How can a small helical protein grip a surface where greasy side chains lie among charged ones? The site considered here, on a DNA replication complex GINS family protein from an unclassified Vulcanisaeta, set tryptophan, leucine, valine and isoleucine beside arginine, lysine and glutamate. A binder had to cover the nonpolar patches without stranding the charges. All structures and effects on binding came from computer modelling, not from experiment.

Target sequence: MLEVLIKRGVASLLDEDKIGSEEILKRVWLENRAPSELRELPRDFYVRARLSMVGGDQRSVRIYAQQLRELAQLRLRKILTLLAVNPGIADSRDFLDKLTIEEEELVKSIAPIIREFLNAVVGLQ

Starting binder, 85 residues: SSKDRVKELASRIADKSDPENAKAIRAFFDSFVKKVESLGSSINNEIQALLLREVYDFLKPRVEPSLDDLVPELFSAVAQFLRDQ

Folding the sequences together gives this model.
Amino acid sequence: MLEVLIKRGVASLLDEDKIGSEEILKRVWLENRAPSELRELPRDFYVRARLSMVGGDQRSVRIYAQQLRELAQLRLRKILTLLAVNPGIADSRDFLDKLTIEEEELVKSIAPIIREFLNAVVGLQ
Amino acid sequence: SSKDRVKELASRIADKSDPENAKAIRAFFDSFVKKVESLGSSINNEIQALLLREVYDFLKPRVEPSLDDLVPELFSAVAQFLRDQ
Repeated sequence: MLEVLIKRGVASLLDEDKIGSEEILKRVWLENRAPSELRELPRDFYVRARLSMVGGDQRSVRIYAQQLRELAQLRLRKILTLLAVNPGIADSRDFLDKLTIEEEELVKSIAPIIREFLNAVVGLQ
Repeated sequence: SSKDRVKELASRIADKSDPENAKAIRAFFDSFVKKVESLGSSINNEIQALLLREVYDFLKPRVEPSLDDLVPELFSAVAQFLRDQ
């Protein structure tokens, strides 16, 4: 995937694939204003965000990374809360379609652990 | 212009806000526009990011949920205004 994005952006599309600081702030705004609802992100959003830091000056990259971490942590809290309420959402296409690649891998790793815990609590195996 | 778009969106948010927030929003964006114009071509990527965050932090406690759909447009307009310098 990363190599495909690099090849696709090598000529003239690299700037088109980049994510500006204002896009991250828009996403942070929207996530904060709907605390019980997870907004959709493109599957490659974090990959494109990491690529957008390449070649940036140290101070700009530091600010950008802070904003990106803020977004990721807001979404992580929502994802974990939704999984805690119903780990069965890990099989929901509507839920999975809102996730980046990294977030989907996290959900697939954690959901079985949550199910085992809840089953153990109530004595179901 | 991008400056005019920023002023328009800020005014629409202020017009639908309570009087205290409306006054603060108008004052903030009047000052912000002047600050951006004063910086002019000195605005680099770091300064852009800091100015966008300043707008975010100002709006967060002052914008009512019913106005949330205007704020993404305002962020885009601010970003364009900064790029136009």

The binder met the target mainly through its third and fourth helices and the loop between them. Each mutant was built on, and compared with, the best design so far, called the incumbent.

The first mutant combined D68N and P72W in helix 4, where Asp68 had formed a salt bridge with target Arg33 and Pro72 had rested on target Leu30. Predicted affinity held steady, and the starting design remained the incumbent. Asn68 still touched Arg33, reached Leu30 and hydrogen-bonded to target Trp29, while Trp72 spread over target Lys26, Arg27 and Leu30. These gains may have offset the lost salt bridge.

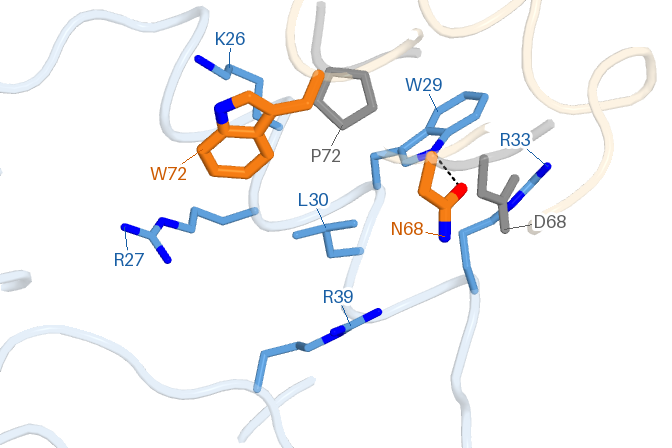
Edits D68N and P72W near target Lys26, Arg27, Trp29, Leu30 and Arg33, with old side chains in gray, new ones in orange and target residues in blue. The close-ups each come from a single predicted structure, whose polar contacts are dashed; the description keeps to bonds found in a majority of the models.

S41G removed the side chain of a loop serine that had no lasting contact with the target. Predicted affinity was essentially unchanged. Gly41 made no lasting contact either, so the interface probably had little to gain or lose here.

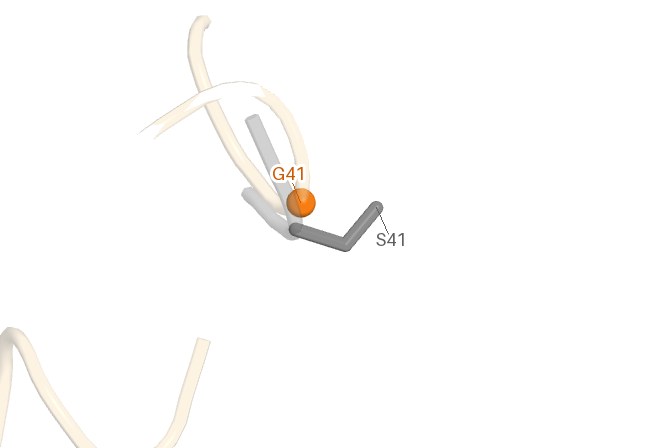
The S41G edit, with no target residue near enough to be drawn.

V71F enlarged a helix 4 valine that lay against target Trp29. Predicted affinity fell. Phe71 still met the tryptophan, but binder Phe75 left it for target Glu22 and Leu25, and binder Tyr56 lost target Val28. The extra bulk apparently disturbed its neighbours' fit.

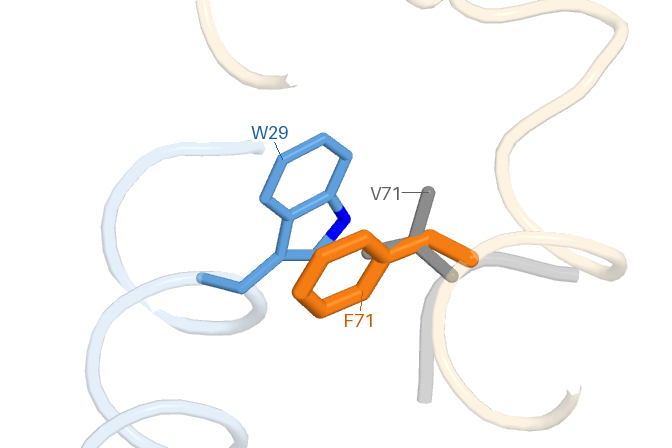
The V71F edit beside target Trp29.

In helix 3, L59M replaced another residue touching target Trp29. This left predicted affinity about level. Met59 kept the contact, while binder Pro72 picked up Trp29 and Phe75 picked up target Leu25. A flexible nonpolar chain of similar size seemed an adequate substitute, though it was not adopted.

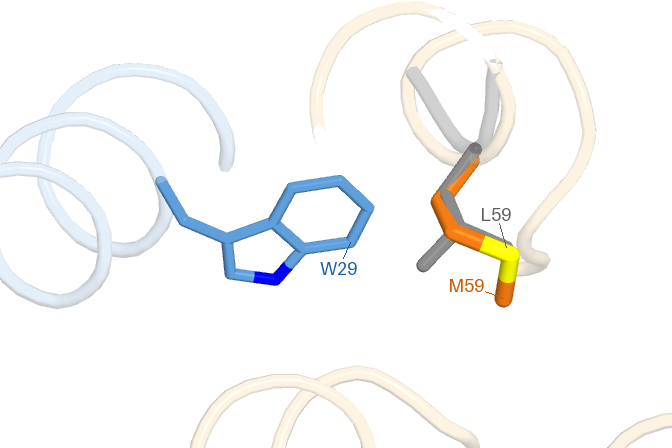
The L59M edit beside target Trp29.

V63G altered the connecting loop, where Val63 had leaned on target Trp29 and hydrogen-bonded through its backbone to target Arg33. There was no real change in predicted affinity. Gly63 only grazed those residues, suggesting that the valine's contacts were dispensable by themselves.

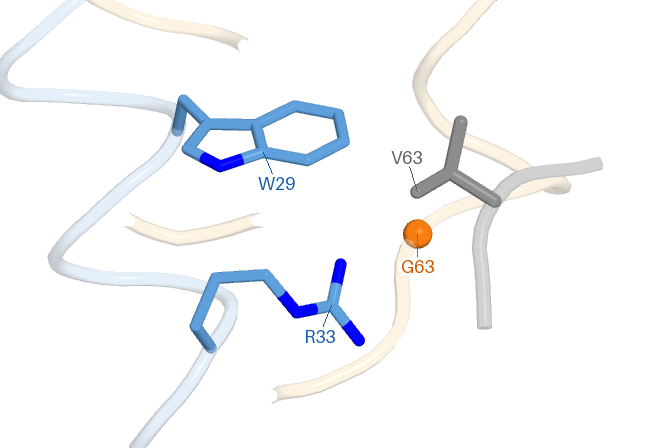
The V63G edit near target Trp29 and Arg33.

D68L put a hydrocarbon in place of the aspartate paired with target Arg33. The mutant's predicted affinity dropped. Leu68 lost Arg33 and scarcely reached target Trp29, and the backbone hydrogen bond from binder Val63 to Arg33 disappeared. Unlike the earlier asparagine, leucine could offer no side-chain hydrogen bond in return for the salt bridge, which probably mattered.

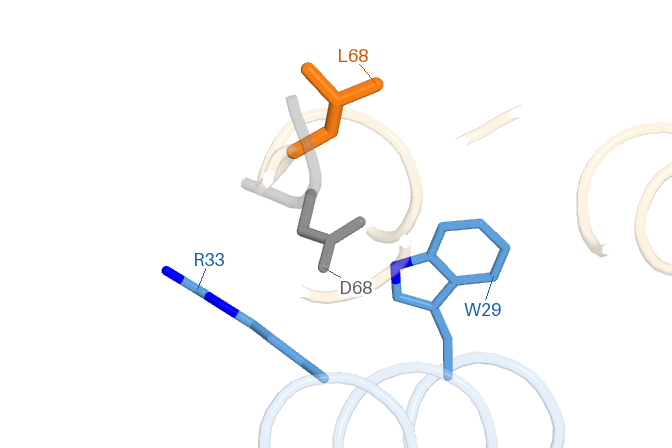
The D68L edit near target Trp29 and Arg33.

L50Y and S76Y came together, replacing a helix 3 leucine on target Ile63 and a helix 4 serine hydrogen-bonded to target Lys26. Predicted affinity stayed about where it was. Tyr50 found no stable partner, whereas Tyr76 lay across target Glu22, Glu23 and Lys26, and binder Phe75 gained target Leu25. A loss on one helix may have cancelled a gain on the other.

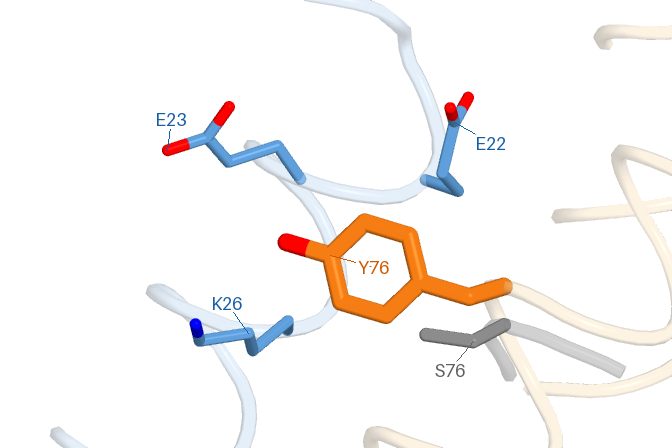
The S76Y edit with target Glu22, Glu23 and Lys26.

E46D and D68Q changed two acidic residues. Glu46 in helix 3 had paired with target Arg59, close to the like charge of target Asp57, and Asp68 had paired with target Arg33. Together they lowered predicted affinity. Asp46 kept its salt bridge and touched target Ser60. Gln68 met Trp29, with a backbone hydrogen bond, but lost Arg33, as did the Val63 backbone. Binder Asp69 took up the arginine instead. The resemblance to D68L hinted at a problem around Arg33, although E46D could also have contributed.

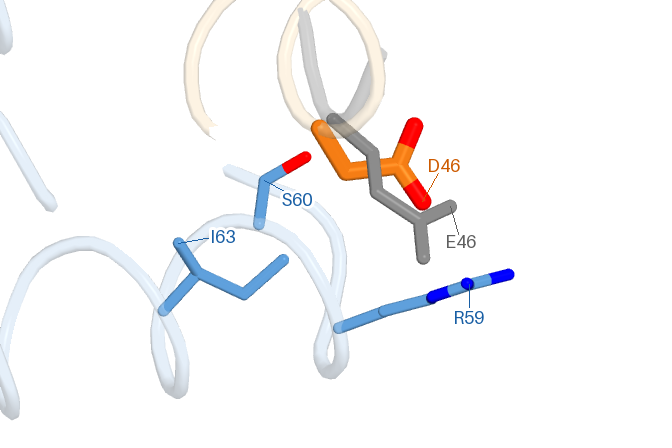
The E46D edit with target Arg59, Ser60 and Ile63.

A49G and P72A trimmed Ala49 in helix 3, which had touched target Ile63, and Pro72, which had touched target Leu30. Predicted affinity rose, and this mutant became the incumbent. Gly49 merely brushed target Ile63 and Gln67, Ala72 rested on target Lys26, and binder Lys60 gained Trp29. Replacing proline restored a backbone NH and may have relaxed helix 4, while glycine may have allowed a closer approach. Neither edit could be credited separately.

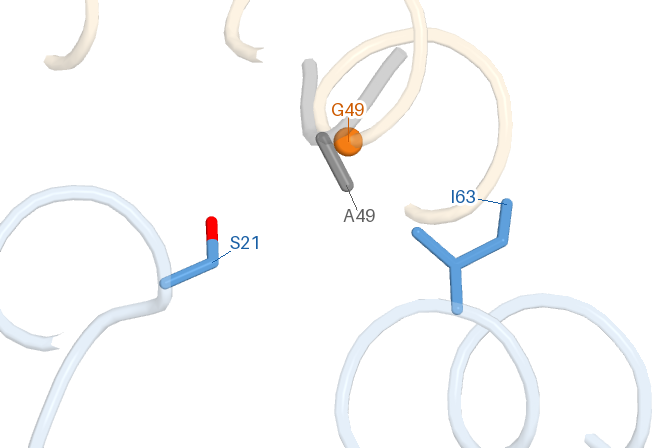
The A49G edit near target Ser21 and Ile63.

Y56H was paired with P65E. Tyr56 in helix 3 had covered target Leu25, Val28 and Trp29 and hydrogen-bonded to target Asn32, while Pro65 in the loop had lain against Arg33. Predicted affinity fell sharply. His56 kept Leu25 and Trp29 but lost Val28 and Asn32, and binder Lys60 slipped off Trp29. Glu65 still touched Arg33, without a salt bridge. New contacts from helix 3 to target Ser21, Leu25 and Gln67 did not compensate. The smaller, more polar ring was a plausible cause, though losing the proline might also have hurt.

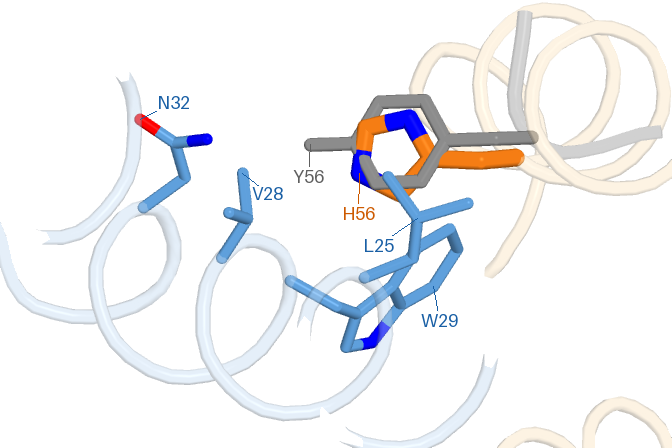
The Y56H edit with target Leu25, Val28, Trp29 and Asn32.

A72L lengthened the helix 4 alanine that sat on target Lys26. With this edit predicted affinity rose, giving a new incumbent that carried Gly49 and Leu72. The leucine kept Lys26 and reached target Leu30 as well. It probably suited the position because it favors a helix and could cover both a neighbouring leucine and the hydrocarbon stem of a lysine.

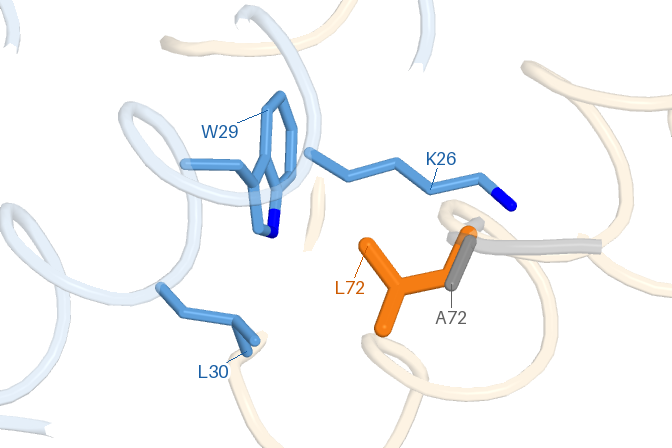
The A72L edit with target Lys26, Trp29 and Leu30.

K60R and F75H replaced a helix 3 lysine now just skimming target Trp29 and Asn32, and a helix 4 phenylalanine seated on target Lys26 and Trp29. A large fall in predicted affinity followed. Arg60 settled against Trp29 and Asn32, but His75 abandoned both former partners for target Leu25. Binder Val63 lost Trp29 and Leu72 lost Leu30, while new hydrogen bonds to target Ser60 and Glu22 brought no rescue. A polar ring likely fitted this nonpolar seat poorly, although the edits were not tested apart.

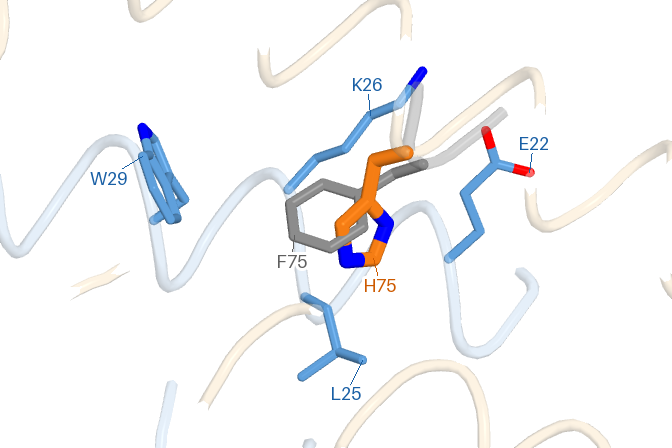
The F75H edit with target Glu22, Leu25, Lys26 and Trp29.

R53Q neutralized the helix 3 arginine that formed a salt bridge with target Glu70. Predicted affinity hardly moved, and the incumbent stood. Gln53 hydrogen-bonded to target Gln67, as did the backbone of binder Gly49. Neutral polar contacts could apparently stand in for this ion pair.

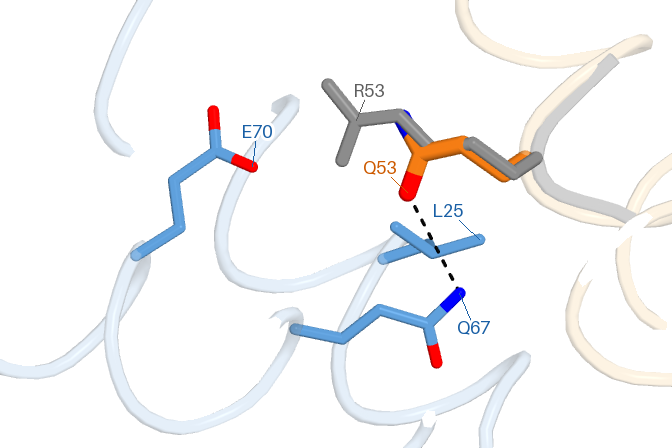
The R53Q edit with target Leu25, Gln67 and Glu70.

Y56E, on its own, exchanged the tyrosine spanning target Leu25, Val28, Trp29 and Asn32 for an acid. Predicted affinity dropped steeply. Like histidine, Glu56 retained Leu25 and Trp29 but missed Val28 and the Asn32 hydrogen bond. Both replacements were shorter and more polar, suggesting a need for tyrosine's reach and broad face. A charge against nonpolar surface probably added to the cost.

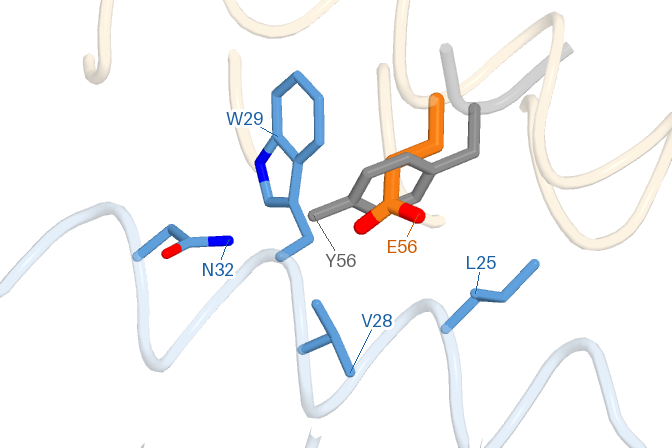
The Y56E edit with target Leu25, Val28, Trp29 and Asn32.

N45E and K60M changed helix 3 residues with only glancing contacts, Asn45 near target Asp57 and Ser60, and Lys60 near target Trp29 and Asn32. The pair made little difference to predicted affinity. Glu45 remained marginal, and Met60 lay on Trp29 and Arg33 while binder Val63 lost Trp29. One nonpolar contact may simply have replaced another.

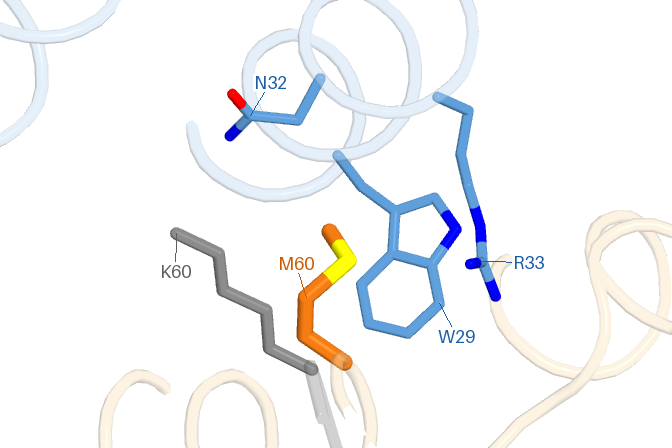
The K60M edit with target Trp29, Asn32 and Arg33.

E46A and L72P replaced Glu46, by then lying along target Arg59, Ser60 and Ile63, and Leu72, which covered target Lys26 and Leu30. Predicted affinity declined. Ala46 lost Ile63 and Pro72 lost Leu30. Binder Pro65 also left Arg33 and Asp68 left Trp29, although the Lys60 backbone gained a hydrogen bond to Arg33. The result fitted the earlier benefit of leucine at 72, but the shortened residue at 46 may have shared the blame.

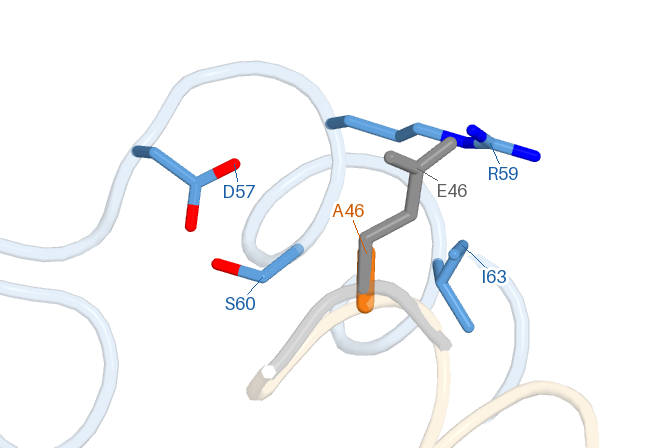
The E46A edit with target Asp57, Arg59, Ser60 and Ile63.

The best design overall was therefore the incumbent carrying A49G and P72L. Its predicted affinity was far above that of the start, and its interface was modelled with confidence.

Final binder: SSKDRVKELASRIADKSDPENAKAIRAFFDSFVKKVESLGSSINNEIQGLLLREVYDFLKPRVEPSLDDLVLELFSAVAQFLRDQ

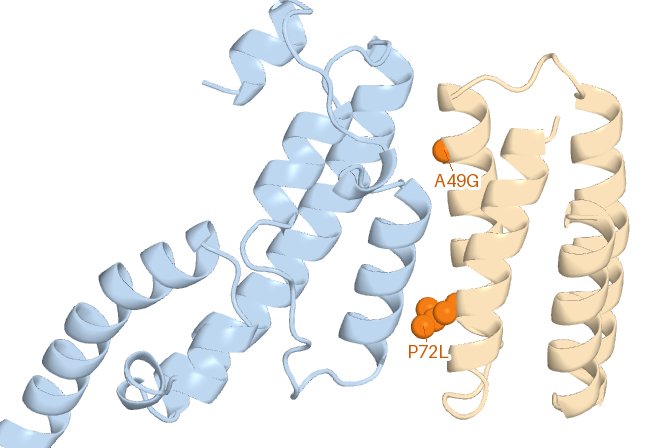
The final complex, with the target in pale blue, the binder in pale orange and side chains that differ from the start as orange spheres.

The predictions favored a closely fitted nonpolar cover for the target helix bearing Leu25, Val28, Trp29 and Leu30. On the binder, that meant tyrosine at 56, with its hydroxyl available to target Asn32, a compact valine at 71, and leucine or methionine at 59. Leucine at 72 spanned target Lys26 and Leu30, and phenylalanine at 75 appeared worth keeping, on the evidence of a paired edit. At 68, the preference was for a short polar residue that stayed with target Arg33, such as aspartate or possibly asparagine.

Binder positions 41, 53 and 63 tolerated the edits tried, as did 45, 50, 60 and 76 in certain pairs, and glycine at 49 was favored only in company. The predictions argued against shorter polar residues at 56, extra bulk at 71 and leucine at 68, and less directly against histidine at 75 and proline at 72.